# Fitting a nanobody to the surface of PxpB

The surface covered by this nanobody lies on PxpB, a subunit of bacterial 5-oxoprolinase. It comprises an exposed strand, neighbouring loops rich in leucine and proline, and helical stretches that carry several glutamates. Every effect on binding described here, like every structure, is a computational prediction rather than a measurement.

Target sequence: MPVFYNGDDLAYVAQYNGLTEEEVIHIHSAPEYRVYMIGFVPGFPYLGGMDSRIATARKEVPRLKIEAGAVGIAGQQTGVYPIATPGGWQIIGHTPLQLFDLKREKPSLLEVGDLVCFVPITYDEFVQLKAASYGH

Starting nanobody: QVQLVESGGGLVQPGGSLRLSCVASGFTSTTYAVNWFRQAPGKEREFVAGVSQSLGLTYYADSVKGRFTVSRDDAKNTVYLQMNSLKPEDTGVYYCKRSDVDYFAALWGQGTQVTVSS

In silico complex, binder last:
């Protein structure tokens, strides 16, 4: 799963854990994750296997709107917002992939038991991949 | 068919050096990261070092910083792990793992044995 690590909370997660932003990106993207649950909203994957060195508590005051594709950390968990919704997860990046689409044969991109790797990408790669994912 | 093949392992004395290679074949994407892991007998697989192709960034586990260096040869589709000042604690099977934009799951090599004699 490609991720542009441009999240507004990336610097906070780094500072909270005594790390650089680059270290957070590597620590988050190095493991192979497993989807252990899909819930909260349609297609929201809860991922197991996050390294505890980047664990960061939820925001005290949730954001009113988190964009679809936002990659987040909450406590010992990481996941991806499939649709725009309010939320308190620390946002570290965005994927250009569409995790939930009713128009697809299989609406949810991910299922329980799937293995997922994150691939750090540039802004230009994000734009190109997003155009391909959304049919242009 | 996509494939990762590690090579360059062997038996070496403490303080010695080895260079591991991770050769990729069949991949069409240039958007990827490669991470080296190692596993000693009876232990869990642990992160060693990695490189993000797109970001041009490298990262090292604290236990290997200053001793190990990751590098790339894009013309050969190869990622190298240069291991200097080897210690008995570095003994294990070394795996390369590729996280590629075209695949959700990781792609793993078969591993190469590194043995540092005590």
């Amino acid at each position: 799963m490609p991720v542009f690590y441009n999240g507004d909370d990336l610097a906070y997660v780094a500072q909270y854990n005594g790390l650089t932003e680059e270290e957070v990106i590597h620590i988050h993207s190095a493991p192979e994750y497993r989807v252990y649950m899909i819930g909260f909203v349609p297609g929201f994957p809860y991922l197991g296997g996050m390294d505890s060195r980047i664990a960061t508590a939820r925001k005290e005051v949730p954001r009113l709107k988190i964009e679809a594709g936002a990659v987040g950390i909450a406590g010992q968990q990481t996941g991806v917002y499939p649709i725009a919704t309010p939320g308190g997860w620390q946002i570290i990046g965005h994927t250009p992939l569409q995790l939930f689409d009713l128009k697809r044969e299989k609406p949810s991109l991910l299922e329980v038991g799937d293995l997922v790797c994150f691939v750090p990408i540039t802004y230009d790669e994000f734009v190109q991949l997003k155009a391909a994912s959304y049919g242009h | 068919q996509v494939q990762l093949v590690e090579s360059g392992g062997g038996l070496v004395q403490p303080g010695g050096s080895l260079r591991l290679s991770c050769v990729a074949s069949g991949f069409t994407s240039t958007t990827y990261a490669v991470n080296w892991f190692r596993q000693a007998p009876g232990k869990e697989r642990e992160f060693v070092a990695g490189v993000s192709q797109s970001l041009g960034l490298t990262y090292y586990a604290d236990s290997v910083k200053g001793r190990f260096t990751v590098s790339r040869d894009d013309a050969k589709n190869t990622v190298y792990l240069q291991m200097n000042s080897l210690k008995p604690e570095d003994t294990g099977v070394y795996y390369c793992k590729r996280s590629d934009v075209d695949y959700f799951a990781a792609l793993w090599g078969q591993g190469t044995q590194v043995t540092v004699s005590s």

Residues are numbered sequentially along each chain, without an antibody numbering scheme.

In the starting model, the binder's CDR3 pairs with the strand at target Cys117 and rests against nearby nonpolar side chains. CDR1 and CDR2 each donate a hydrogen bond to target Glu125 and touch the helix running from Glu22 to Ala30. Each variant is built from the current lead, the best design so far, and compared with it.

## L57R

The model suggests that L57R leaves affinity for the target lower than before. Binder Leu57, in CDR2, lies against target Glu22. Arginine might seem a natural partner for that acid, but the variant cannot be placed reliably on the target, so the contacts offer no explanation. Leu57 stays.

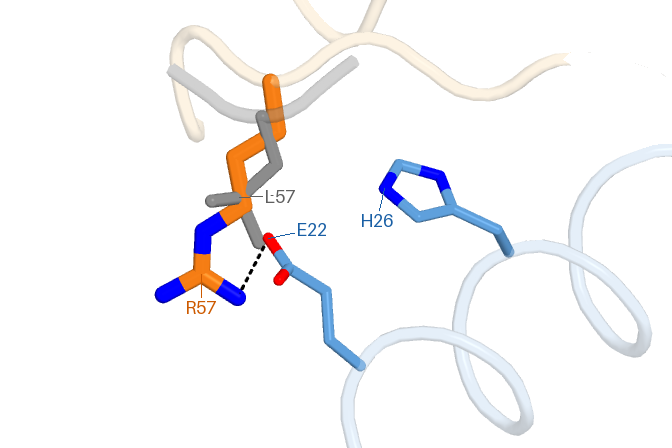
The L57R site beside target Glu22 and His26, with the old side chain in gray, the new one in orange and target residues in blue. Only one of the repeated predictions is pictured each time, with dashes for its possible hydrogen bonds; a bond that most other predictions lack is treated as absent in the text.

## L55I

Introducing L55I is predicted to raise binding. Leu55 in CDR2 touches target Pro120, whereas isoleucine reaches both Pro120 and Ile121. Branching closer to the backbone probably suits this nonpolar loop, although binder Tyr59 loses contact with target Ile27 and binder Lys97 loses its hydrogen bond to target Pro31. This variant becomes the current lead.

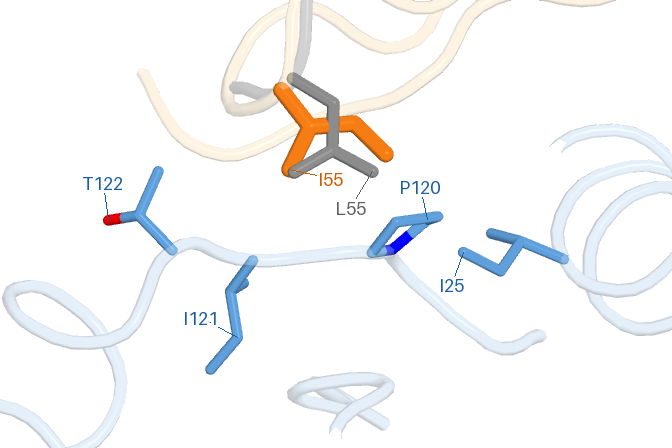
L55I with target Ile25, Pro120, Ile121 and Thr122.

## V101A

Computed affinity after V101A stands far below that of the current lead. Val101 in CDR3 sits against target Pro2 and Leu129, while alanine only grazes these residues and Val119. Binder Ala106 also loses its packing and backbone hydrogen bond with target Glu32. Valine's two methyl groups may therefore help seat the whole loop, and it is retained.

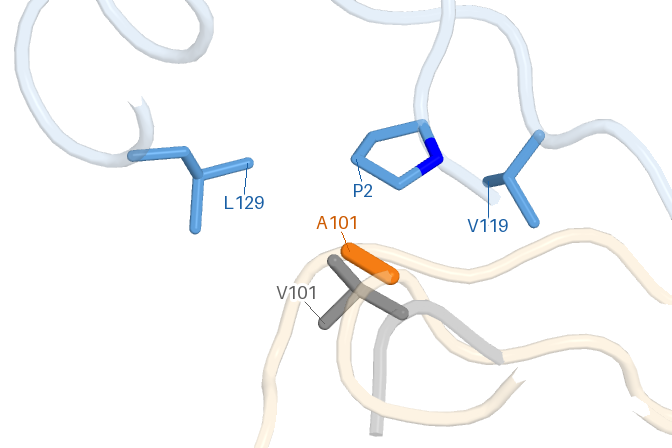
V101A with target Pro2, Val119 and Leu129.

## N35K

The model puts affinity much lower with N35K. Asn35 in CDR1 contacts target Ala30, and the lysine variant yields no dependable binding arrangement. A long, charged side chain may be hard to accommodate against this small nonpolar residue. The replacement is dropped.

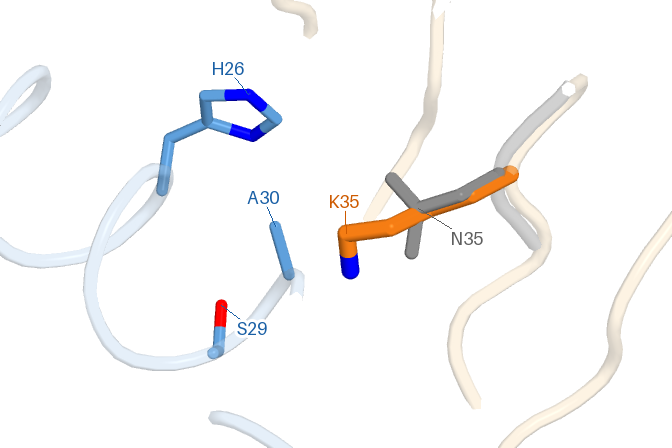
N35K near target His26, Ser29 and Ala30.

## A105L

Introducing A105L is expected to lower binding sharply. In the current lead, Ala105 of CDR3 touches target Leu115 and shares a backbone hydrogen bond with it. With leucine, the position of the binder becomes uncertain. Paired backbones may leave too little room for the larger side chain, and alanine is kept.

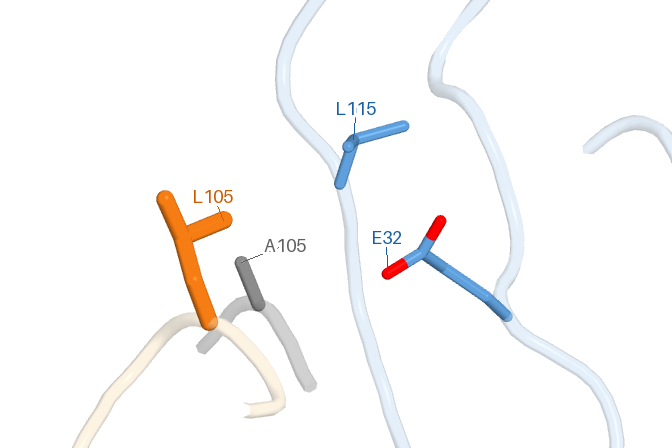
A105L with target Glu32 and Leu115.

## I55M

Predicted affinity after I55M falls far below that of the current lead. Binder Ile55 covers target Pro120 and Ile121, but methionine gives no trustworthy model of the complex. Leucine, isoleucine and methionine are all hydrophobic, so their differences here probably reflect shape and flexibility. Ile55 remains.

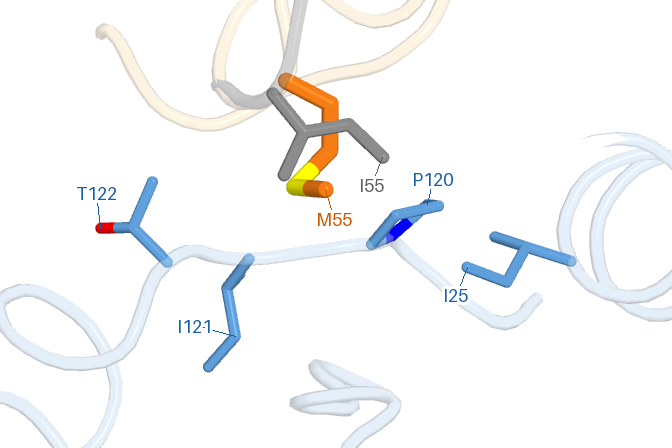
I55M near target Ile25, Pro120, Ile121 and Thr122.

## Y59R

The model suggests that Y59R weakens binding. Tyr59 in CDR2 lies against target Glu23 and His26. Arginine keeps the His26 contact and exchanges Glu23 for Ile27, but brings its positive charge close to target Arg53. Repulsion, perhaps together with loss of the aromatic ring, is a plausible cause. Tyrosine stays.

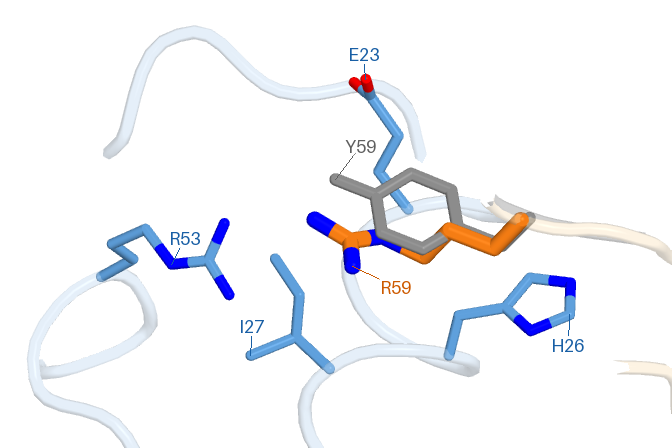
Y59R with target Glu23, His26, Ile27 and Arg53.

## N35M

Introducing N35M is predicted to leave binding about where it was. Methionine touches target Ala30, just as binder Asn35 does. Since this long, neutral side chain is tolerated, the earlier result with lysine more likely reflects charge than length. The current lead keeps asparagine.

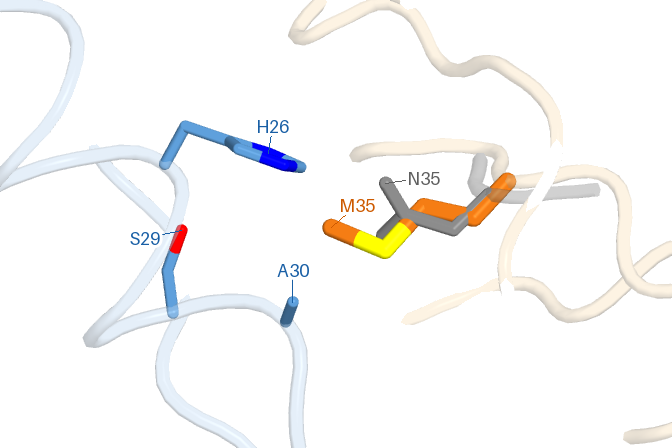
N35M beside target His26, Ser29 and Ala30.

## S54G

Modelled affinity after S54G stands far below that of the current lead. Ser54 in CDR2 forms a hydrogen bond with target Glu125, and the glycine variant finds no convincing placement. Glycine both removes the hydroxyl and loosens the backbone, either of which could unsettle the loop. Serine is retained.

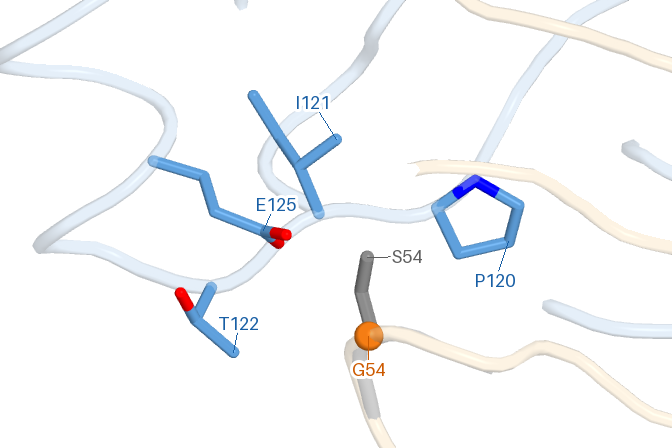
S54G with target Pro120, Ile121, Thr122 and Glu125.

## F104L

The model indicates that F104L leaves affinity higher than before. Phe104 in CDR3 contacts target Leu97, Leu109 and Leu110. Leucine keeps only Leu109 among these, along with the backbone hydrogen bond to target Cys117.

Elsewhere, binder Ala106 gains contact with Cys117 and framework Trp108 gains a hydrogen bond to target Glu32, while binder Ala105 loses its backbone bond to target Leu115. The smaller side chain may let the loop settle more favorably as a whole. F104L joins L55I in the current lead.

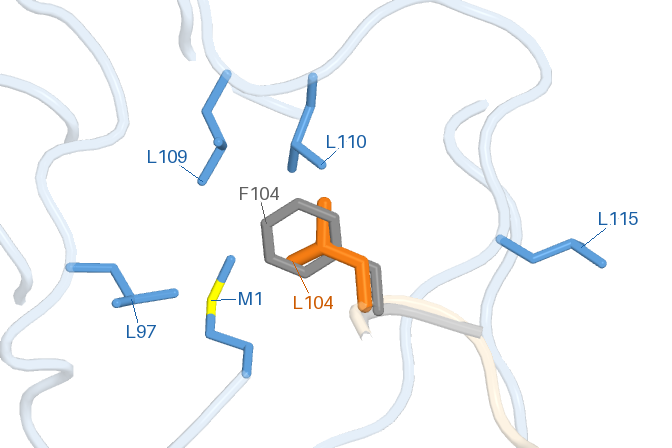
F104L among target Met1, Leu97, Leu109, Leu110 and Leu115.

## A105G

Introducing A105G is expected to leave binding essentially intact. Binder Ala105 rests against target Leu115, whereas glycine makes a backbone hydrogen bond with it. Binder Leu104 gains contact with target Leu110, but binder Ser99 and Ala106 lose theirs with Cys117. These changes appear to balance, and alanine stays.

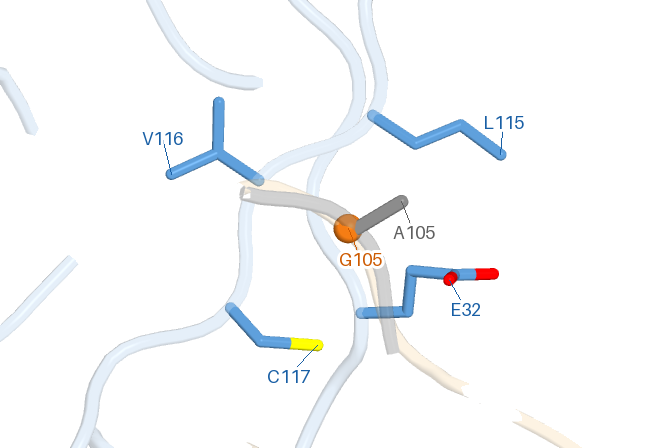
A105G with target Glu32, Leu115, Val116 and Cys117.

## S52N

Computed affinity after S52N is roughly level with that of the current lead. Ser52 in CDR2 only brushes target Pro120, while asparagine packs against it and donates a hydrogen bond to its backbone. The new bond may merely repay the cost of stripping water from the amide. The replacement is not carried forward.

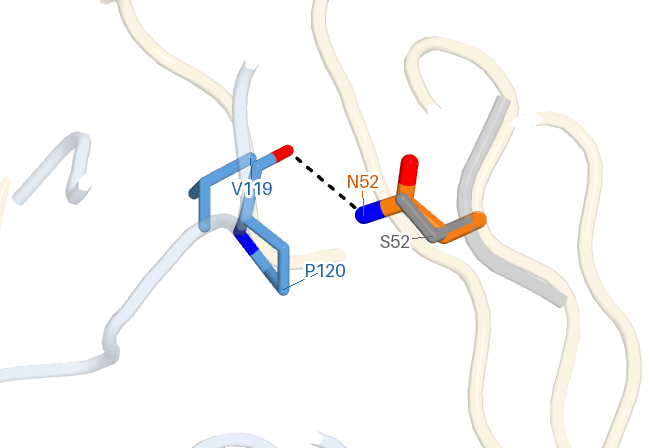
S52N beside target Val119 and Pro120.

## S54K

The model suggests that S54K leaves affinity far lower than before. The hydrogen bond from binder Ser54 to target Glu125 gives way to packing and a salt bridge with that residue, and binder Val101 loses contact with target Leu129. Lysine's length may disturb the neighbouring fit by more than the charge pair can repay. Ser54 remains.

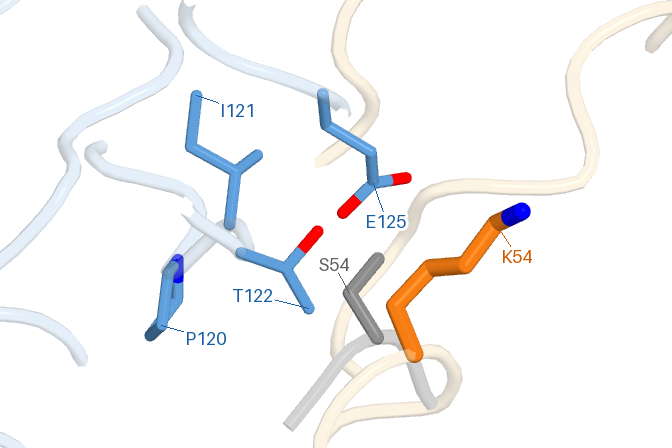
S54K near target Pro120, Ile121, Thr122 and Glu125.

## S99T

Introducing S99T is predicted to reduce binding greatly. Ser99 in CDR3 lies against target Cys117, and with threonine the complex is no longer modelled with confidence. Threonine adds only a methyl group, which suggests tight space or a loop conformation that resists branching. Serine is kept.

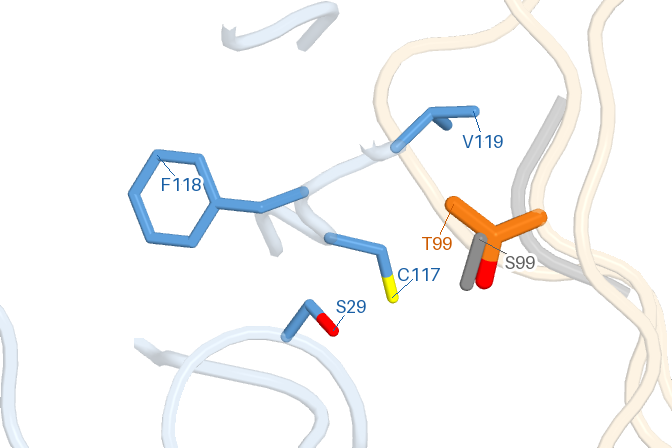
S99T with target Ser29, Cys117, Phe118 and Val119.

## T31I

Predicted affinity after T31I stands above that of the current lead. Thr31 in CDR1 both touches target Glu125 and forms a hydrogen bond with it, whereas isoleucine retains only the packing. The contacts alone do not explain the gain, although a hydrophobic side chain may suit the nearby target Val119, Ile121 and Leu129. T31I is carried forward.

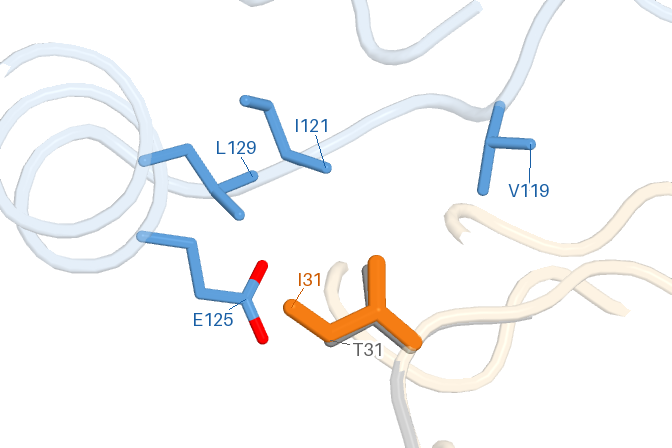
T31I with target Val119, Ile121, Glu125 and Leu129.

## S52L

The model places affinity much lower with S52L. In the current lead, binder Ser52 contacts target Pro120, and leucine reaches His26 as well. Because the similarly sized asparagine was tolerated in the previous lead, bulk alone is an unlikely cause. Leucine's shape or lack of a polar group may matter more. Ser52 stays.

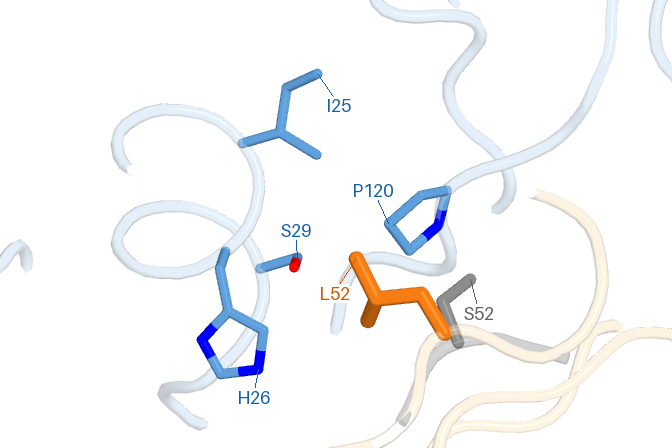
S52L near target Ile25, His26, Ser29 and Pro120.

## T31I+L55I+F104L

The best design overall carries T31I+L55I+F104L. Its predicted binding is far better than that of the starting nanobody, and its interface is modelled with confidence.

Final nanobody: QVQLVESGGGLVQPGGSLRLSCVASGFTSTIYAVNWFRQAPGKEREFVAGVSQSIGLTYYADSVKGRFTVSRDDAKNTVYLQMNSLKPEDTGVYYCKRSDVDYLAALWGQGTQVTVSS

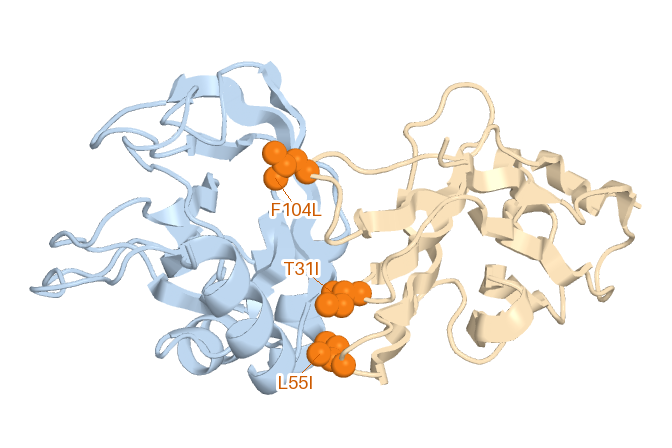
The final complex, with the target in pale blue, the binder in pale orange and the side chains of T31I+L55I+F104L as orange spheres.

## What PxpB wants from a binder

The predictions favor a CDR3 that lies close along the target strand, with binder Leu104 and Ala105 making backbone hydrogen bonds to target Cys117 and Leu115. This arrangement works with serine at 99, alanine or glycine at 105, and leucine in preference to phenylalanine at 104. Binder Val101 supplies nonpolar bulk against target Pro2 and Leu129. Binder Lys97, Ala106 and Trp108 add hydrogen bonds to the target segment from Ala30 to Glu32, although no variant tests them.

In the other binder loops, the predictions favor isoleucine at 31 and 55, serine at 54 to meet target Glu125, and a compact polar residue at 52. Against the target helix, they favor a neutral residue at 35, leucine at 57 and tyrosine at 59.

They disfavor new positive charges at binder positions 35, 54, 57 and 59, even where a target glutamate is close. Also to be avoided are added bulk at 99 or 105, trimming at 54 or 101, leucine at 52 and methionine at 55. On this surface, the predicted gains come from nonpolar side chains of suitable shape, and an extra contact alone does not guarantee one.